Side chain substitutions in a minibinder against Methylobacterium FlhB

The target sequence, from the flagellar biosynthetic protein FlhB of Methylobacterium: MILANPTHYAIALRYDQGENDAPMVLAKGKDLIALRIREIAEKHRIEVVIDKALTRAMYDHVEVDRAIPAEFYRAVANLLVYVITRKGR

The starting design, a minibinder of 71 residues: MSRVEELLELLGRQVEKYEDGDVKFLYRFFRRFFEERGDSDPEIFRLFTRFFARWFRERGDDGIDFDRFLR

Backbone model:
Amino acid sequence: MILANPTHYAIALRYDQGENDAPMVLAKGKDLIALRIREIAEKHRIEVVIDKALTRAMYDHVEVDRAIPAEFYRAVANLLVYVITRKGR
Amino acid sequence: MSRVEELLELLGRQVEKYEDGDVKFLYRFFRRFFEERGDSDPEIFRLFTRFFARWFRERGDDGIDFDRFLR
């Protein structure tokens, strides 16, 4: 799952690997790097969620290869439920 | 036992019957949410409960009476 502010930020979250209890940050980027992250996601059919406020709020507080901070659990839970519900139609 | 703890216990047993990685992850994240935040959050509790109620219903599984948890 990719969180994106369309042209400015992207955060790639990984959640589908067995032992993690919270989403892990796979990558993050600004500007050209954010566009590259979104290009790779589209090629591999990875869900991209546009949420300008959340992506901006998280960007400076997440670290690659670490779980998201607990302060973002509520917001990310809403997004994951939405994404997974759509997949399981 | 709290309402959240009761649902988590029931869900833990029920999701193990399936090989769906997404539903299993959402169960673990739901559990982690309440361990880390330490709070009862009615909106998030309802969000997860409604997701699981729908998920099992779509699969014909009536092993958990979700109405108890949704009021």

The site centres on a target helix that presents Tyr73, Ala77, Leu80, Val81 and Ile84 as a largely hydrophobic strip, flanked by the positive charges of Arg74 and Lys87. Beside it, a target loop offers Tyr15, Asp21, Ala22 and Pro23. The binder's second helix lies across both features, while its third follows the target helix. All structures and binding outcomes here come from computation, with nothing measured in the lab. Each variant is built on the best design so far, called the working design, and compared with it.

The first variant has glycine in place of Asp22 and asparagine in place of Glu58, and it ranks far worse than the start. Asp22, on the binder's second helix, rests against target Ile84 and forms a salt bridge with target Lys87, whereas Glu58 on the third helix has no steady partner. The variant cannot be placed reliably on the target. Glycine removes the charge and tends to loosen a helix, making it the likelier culprit, though neither change is tested alone.

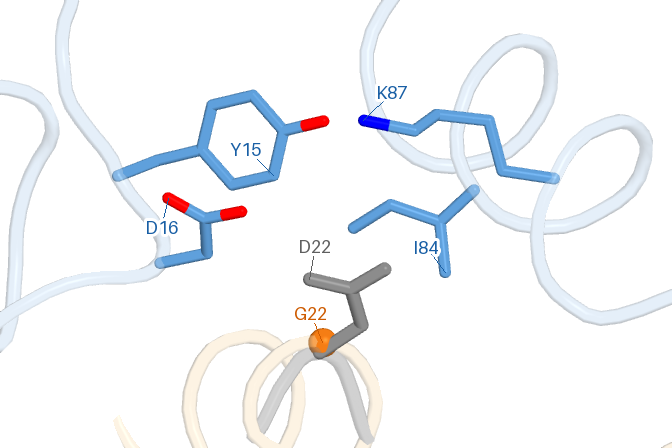
Glycine in place of Asp22 near target Ile84 and Lys87, with the old side chain in gray, the new residue in orange and target residues in blue. Only one of the repeated predictions is pictured each time, with dashes for its possible hydrogen bonds; a bond that most other predictions lack is treated as absent in the text.

Glutamate in place of Arg37, with leucine in place of Ile44, is strongly disfavored by the calculation. In the starting design, Arg37 hydrogen bonds from the second helix to the backbone of target Ala70, and Ile44 on the third lies against target Arg74. No trustworthy complex emerges for the variant, so the cause could be the charge reversal, the altered branching at position 44, or both.

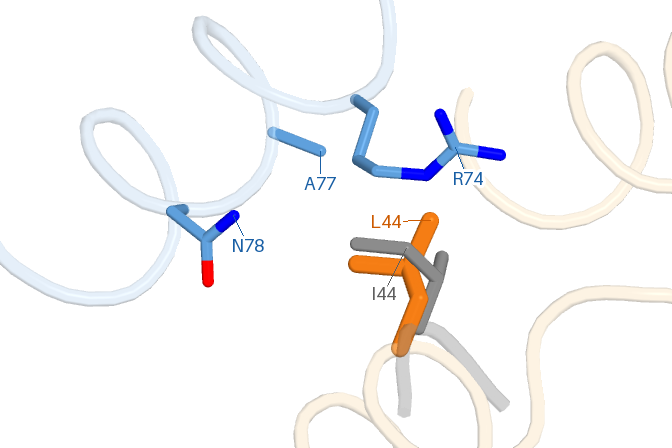
Leucine in place of Ile44, with target Arg74, Ala77 and Asn78.

With arginine in place of both Gln14 and Glu58, the design ranks better. Arg14, on the first helix, makes no lasting target contact, just like the glutamine before it. Arg58 gains a hydrogen bond to the backbone of target Gly88, and binder Arg32 picks up a salt bridge to target Asp21. A long hydrogen bond donor plausibly suits the end of the target helix, where backbone carbonyls tend to be exposed, but the rise in net positive charge may also matter. Both arginines enter the working design.

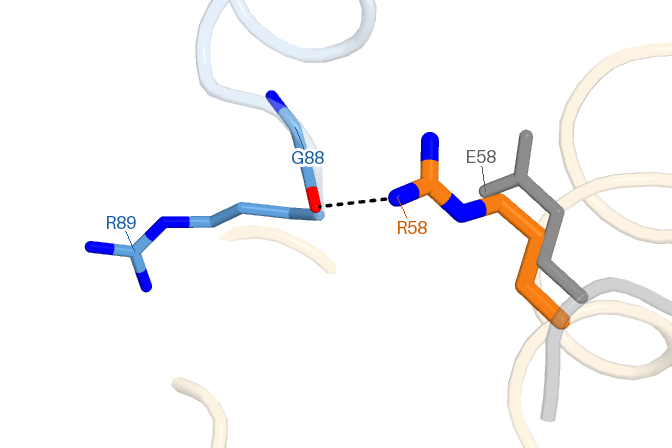
Arginine in place of Glu58, beside target Gly88 and Arg89.

Asparagine in place of Asp20 and tyrosine in place of Arg28 make predicted binding weaker. Position 20, in a binder loop, trades a salt bridge with target Arg89 for a hydrogen bond to its backbone. Arg28 on the second helix pairs with target Asp21 and bonds to the backbone of target Gly18 and Asn20, while tyrosine only leans on target Gln17 and Asp21. Binder Arg31 also loses its bridge to Asp21. New contacts from binder Phe48 and Trp55 apparently fail to make up for the lost polar interactions.

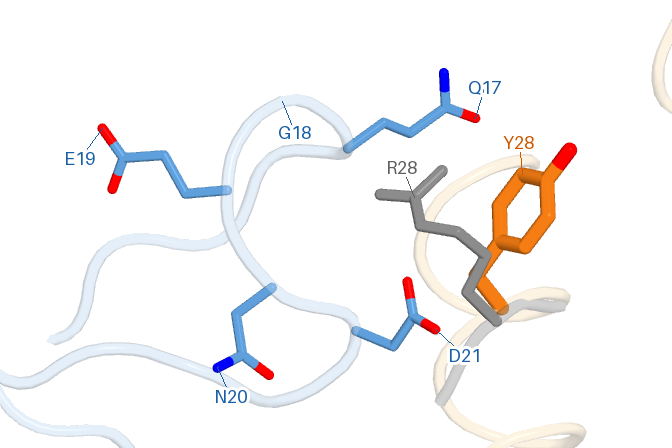
Tyrosine in place of Arg28, with target residues Gln17 through Asp21.

Next comes glutamate in place of Arg58 with glycine in place of Arg59, a pair predicted to destabilize the complex. The hydrogen bond to target Gly88 disappears, and both new residues merely graze target Arg89, as Arg59 does in the working design. The bridges from binder Arg31 and Arg32 to target Asp21 go too. This fits a useful role for Arg58, although glycine could weaken the third helix in its own right.

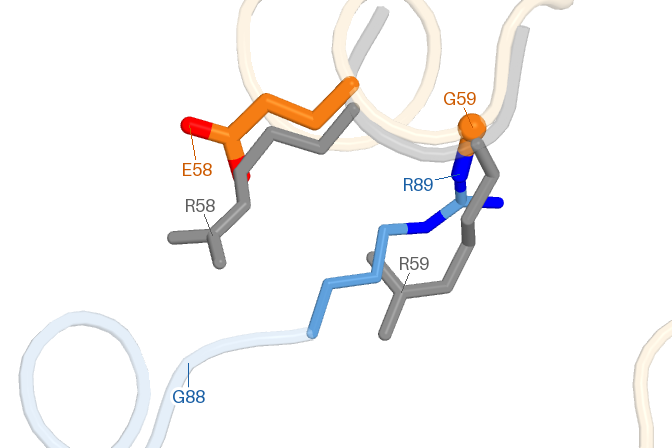
Glutamate in place of Arg58 and glycine in place of Arg59, near target Gly88 and Arg89.

A variant with leucine in place of Ile44 and phenylalanine in place of Trp55 ranks worse. Leucine gives up the packing against target Arg74 and only brushes target Ala77, and the neighbouring binder Glu43 loses its salt bridge to Arg74. Farther along the third helix, Phe55 lacks even the tryptophan's faint contact with target Arg89. Isoleucine and leucine are the same size but branch at different carbons, which suggests that shape matters at position 44.

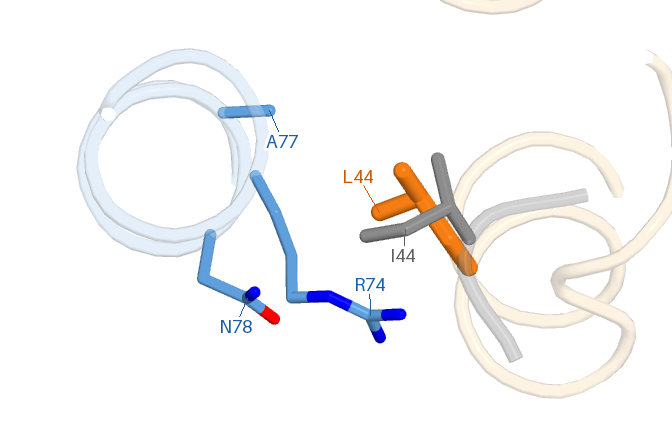
Target Arg74, Ala77 and Asn78 around leucine in place of binder Ile44.

Leucine in place of Ile44, now with histidine in place of Arg59, is expected to reduce affinity sharply. Leu44 makes only glancing contact with target Arg74 and Ala77, His59 has no steady partner, and binder Arg31 and Arg32 lose their bridges to target Asp21. Leu44 has now fared badly with three different companions, so it is the natural suspect, even without a test on its own.

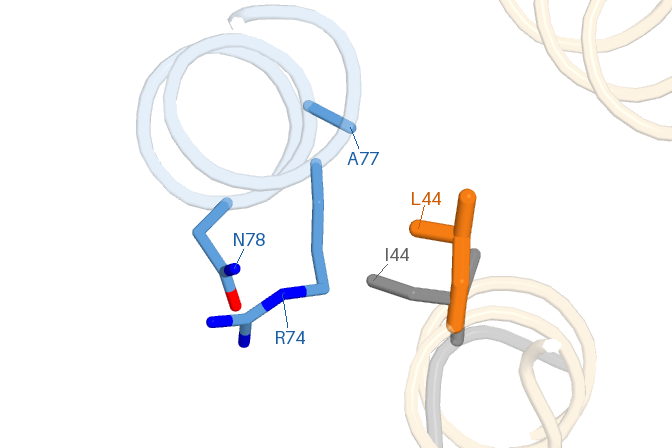
Leucine in place of Ile44, shown against target Arg74, Ala77 and Asn78.

Glutamate in place of Leu10 and leucine in place of Arg37 leave the ranking about the same. Position 10, on the first helix, has no regular target contact in either form. Leu37 exchanges the hydrogen bond to target Ala70 for packing against target Tyr73, while the bridge from binder Glu43 to target Arg74 drops out. Arginine therefore seems dispensable at position 37, perhaps because the nonpolar contact compensates. Neither substitution is kept.

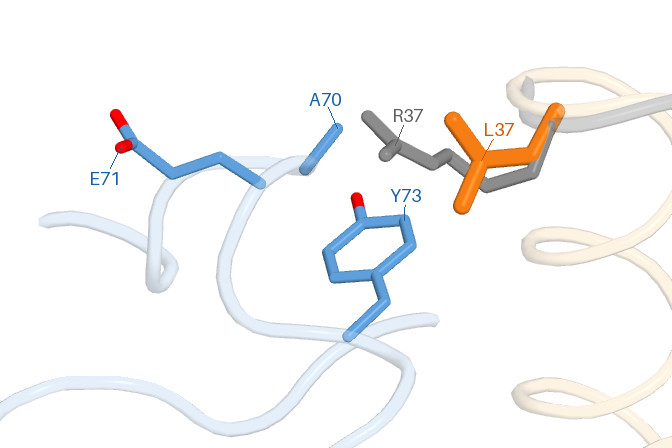
Leucine in place of Arg37, with target Ala70, Glu71 and Tyr73.

Methionine in place of Phe29, together with leucine in place of Phe51, ranks far worse. From the second helix, Phe29 spans target Ala22, Pro23, Tyr73, Ala77 and Leu80, while Phe51 on the third covers target Val81 and Ile84. The calculation finds no dependable binding arrangement for the variant. Both replacements are still hydrophobic, so the bulk and rigidity of a ring probably matter at one position or both.

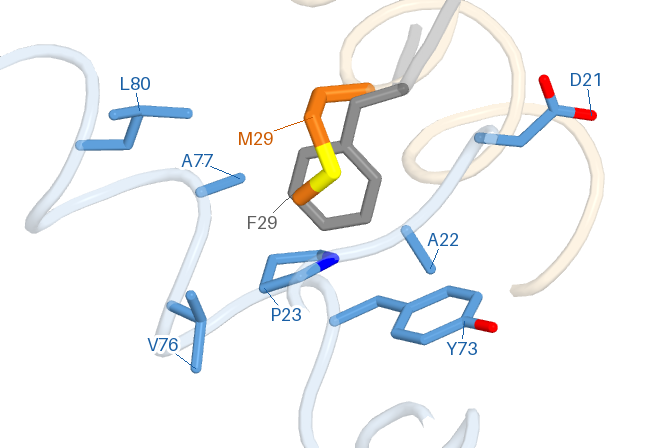
Methionine in place of Phe29, among target Ala22, Pro23, Tyr73, Ala77 and Leu80.

With threonine in place of Arg54 and tyrosine in place of Trp55, predicted binding is essentially unchanged. The short threonine loses the arginine's hydrogen bond to target Thr85, but tyrosine settles against target Arg89, which tryptophan hardly reaches. The loss and gain on this stretch of the third helix may cancel, or both may be minor. The working design stays as it is.

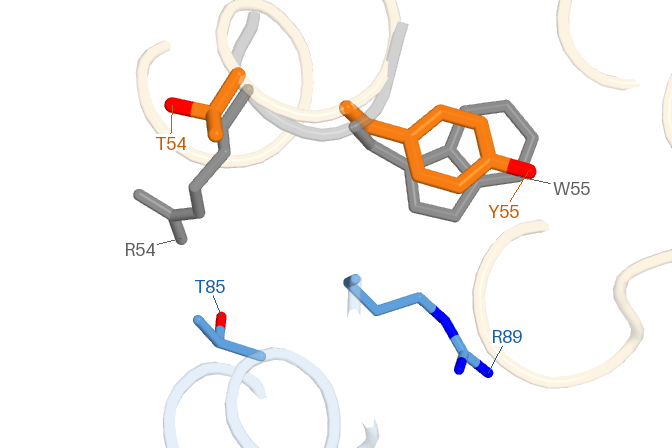
Tyrosine in place of Trp55 and threonine in place of Arg54, with target Thr85 and Arg89.

Aspartate in place of Arg32 and proline in place of Arg59 are predicted to destabilize the complex severely. Arg32 lies against target Tyr73 and pairs with target Asp21, while Arg59 only skims target Arg89. The variant's position on the target is too uncertain to read contacts from. Either change could be responsible, since aspartate would face a like charge and proline tends to break a helix.

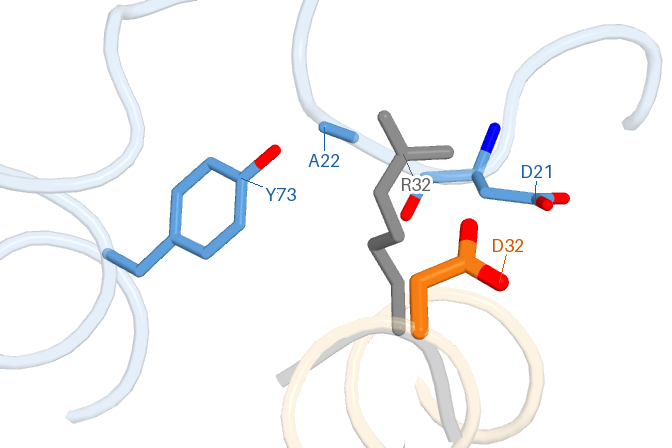
Aspartate in place of Arg32 near target Asp21, Ala22 and Tyr73, with the variant superimposed on the working design's pose.

A variant carrying alanine in place of Phe29 and glycine in place of Arg31 is heavily disfavored by the calculation. Alanine is too small to reproduce the ring's contacts across the target loop and helix, and glycine cannot form the salt bridge to target Asp21. No reliable complex is modelled. A cavity at the centre of the interface is a plausible cause, possibly compounded by a less stable second helix.

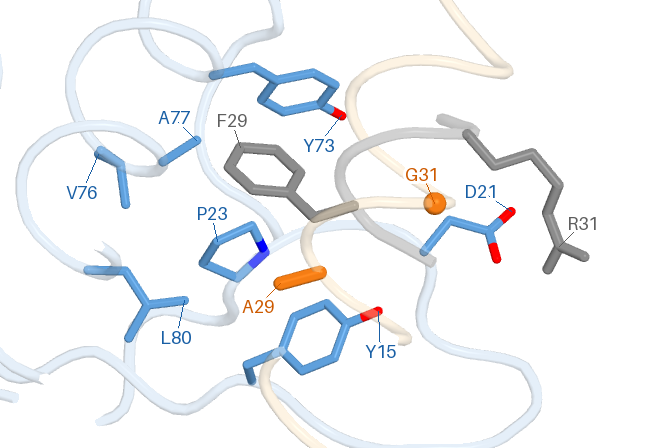
Alanine in place of Phe29 and glycine in place of Arg31, with target Asp21, Pro23, Tyr73, Ala77 and Leu80.

Methionine in place of Phe48 and glutamine in place of Arg71 are expected to enhance affinity. Phe48, on the third helix, touches target Ala77, but methionine has no steady target contact, nor does either residue at terminal position 71. Elsewhere, binder Leu26 gains packing against target Leu80 and Val81, and Phe29 reaches target Val76, while binder Arg31, Arg32 and Arg37 lose polar contacts. A flexible methionine might let the second helix settle closer, though the contacts give no direct explanation. Both substitutions join the working design.

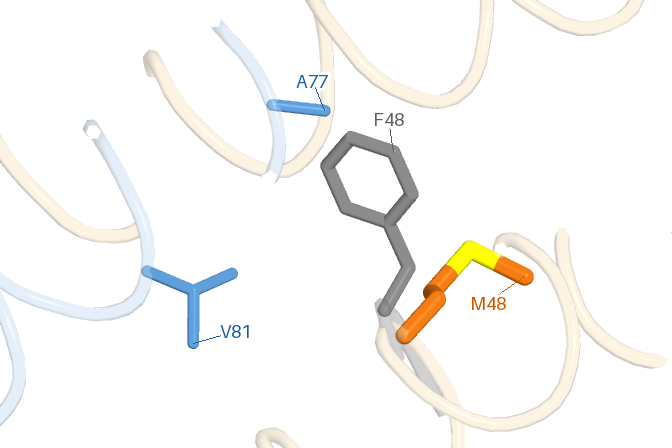
Methionine in place of Phe48, near target Ala77 and Val81.

With tyrosine in place of Arg28 and tryptophan in place of Arg54, predicted binding is weaker. Trp54 lies against target Thr85 and Gly88, where arginine now makes only faint contact with Thr85. Tyr28 touches target Asp21 but forfeits the salt bridge and the backbone hydrogen bonds to target Gly18 and Asn20. Both variants with Tyr28 rank worse, suggesting that this loop prefers a charged hydrogen bond donor.

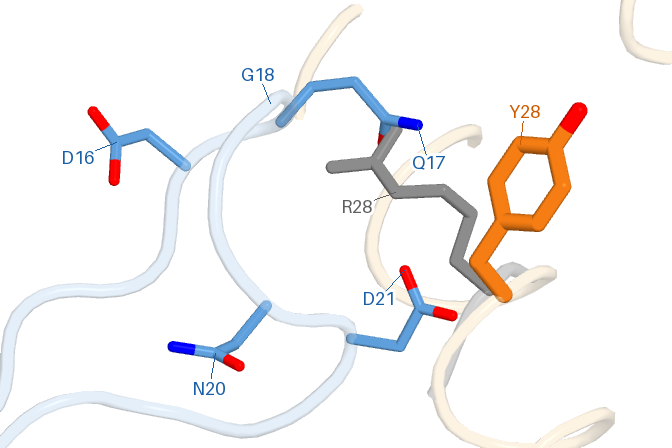
Tyrosine in place of Arg28, beside target Gln17, Gly18, Asn20 and Asp21.

Alanine in place of Glu16, with valine in place of Glu36, is favored by the calculation. Position 16, on the first helix, has no persistent target contact before or after. Val36 on the second rests against target Tyr73, as glutamate does. Binder Arg37 regains its hydrogen bond to target Ala70, while Leu26 loses its contact with target Leu80. A nonpolar side chain may suit the tyrosine ring better, or shedding negative charge may help. Both substitutions are carried forward.

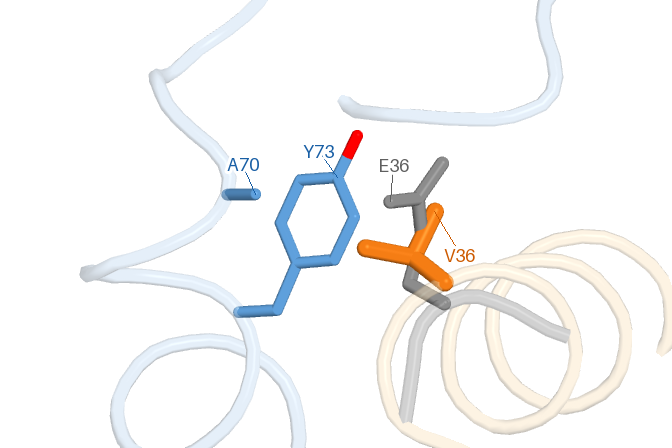
Valine in place of Glu36, with target Ala70 and Tyr73.

Leucine in place of Phe25 and tyrosine in place of Phe29 make predicted binding much weaker. Phe25 on the second helix contacts target Tyr15, Asp21, Ala22, Pro23 and Leu80, of which leucine keeps only Tyr15. Tyr29 retains most of the phenylalanine's packing and adds hydrogen bonds with target Tyr15 and Tyr73. The lost coverage at position 25, or the cost of burying a hydroxyl at 29, presumably outweighs those bonds.

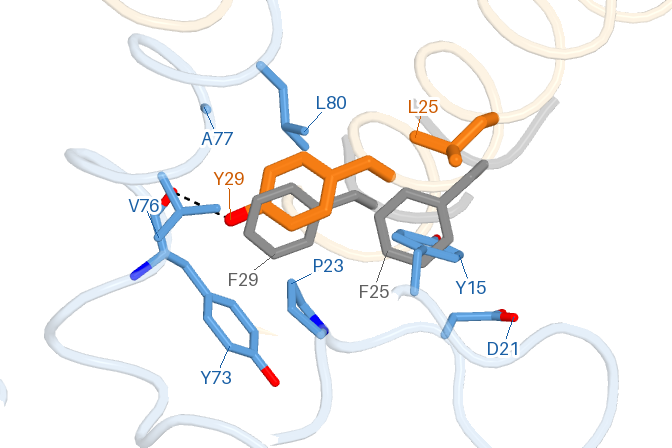
Tyrosine in place of Phe29 and leucine in place of Phe25, among target Tyr15, Pro23, Tyr73 and Leu80.

Lysine in place of Ile44, with methionine in place of Leu47, ranks far worse. In the working design, Ile44 sits against target Arg74, and Leu47, a helical turn along, meets target Asn78 and Val81. The variant has no well-defined position on the target. Repulsion between lysine and Arg74 is a reasonable guess, though the methionine may contribute.

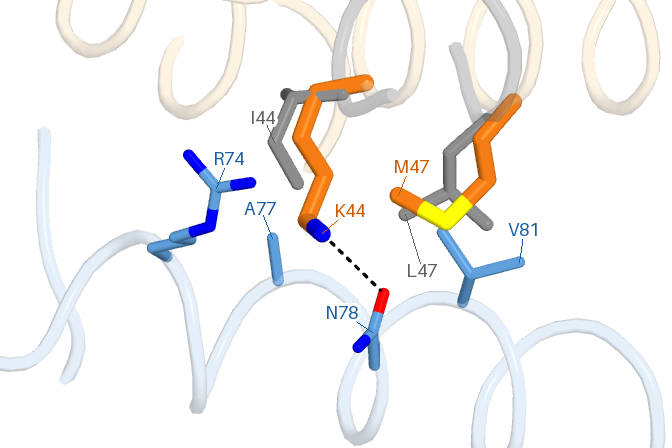
Methionine in place of Leu47 and lysine in place of Ile44, with target Arg74, Ala77, Asn78 and Val81.

The best design overall carries Arg14, Ala16, Val36, Met48, Arg58 and Gln71. It ranks far better than the start, and its interface is predicted with confidence.

Its sequence: MSRVEELLELLGRRVAKYEDGDVKFLYRFFRRFFEVRGDSDPEIFRLMTRFFARWFRRRGDDGIDFDRFLQ

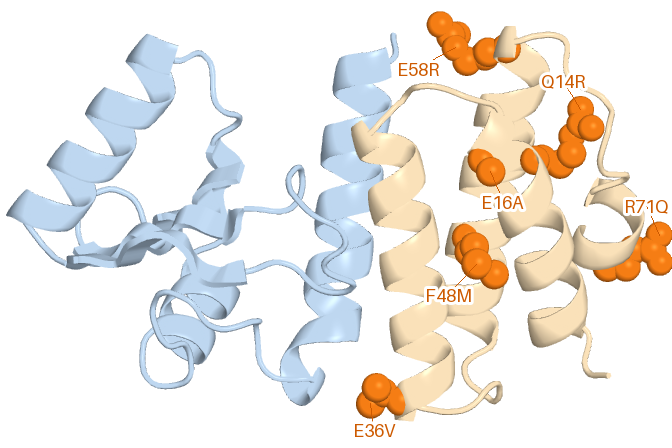
The final complex, with the target in pale blue, the binder in pale orange and side chains that differ from the start as orange spheres.

Against this target, the predictions favor a hydrophobic centre edged with complementary charges, although paired substitutions leave each residue's share an inference. Phenylalanines at binder positions 25 and 29 span the target loop and helix, Phe33 and Val36 cover target Tyr73, and Leu26, Phe30, Leu47 and Phe51 gather around target Val81. Isoleucine is preferred at 44, against target Arg74. At the edges, arginines at 28, 31 and 32 face target Asp21, acidic residues at 41 and 43 pair with target Arg74, and Asp22 pairs with target Lys87. Arginine appears useful at 58, while 37, 48, 54 and 55 tolerate some change. The predictions argue against smaller or more polar replacements for the rings at 25, 29 and 51, leucine at 44, tyrosine at 28, like charges opposite target Asp21 or Arg74, and glycine or proline within the binding helices.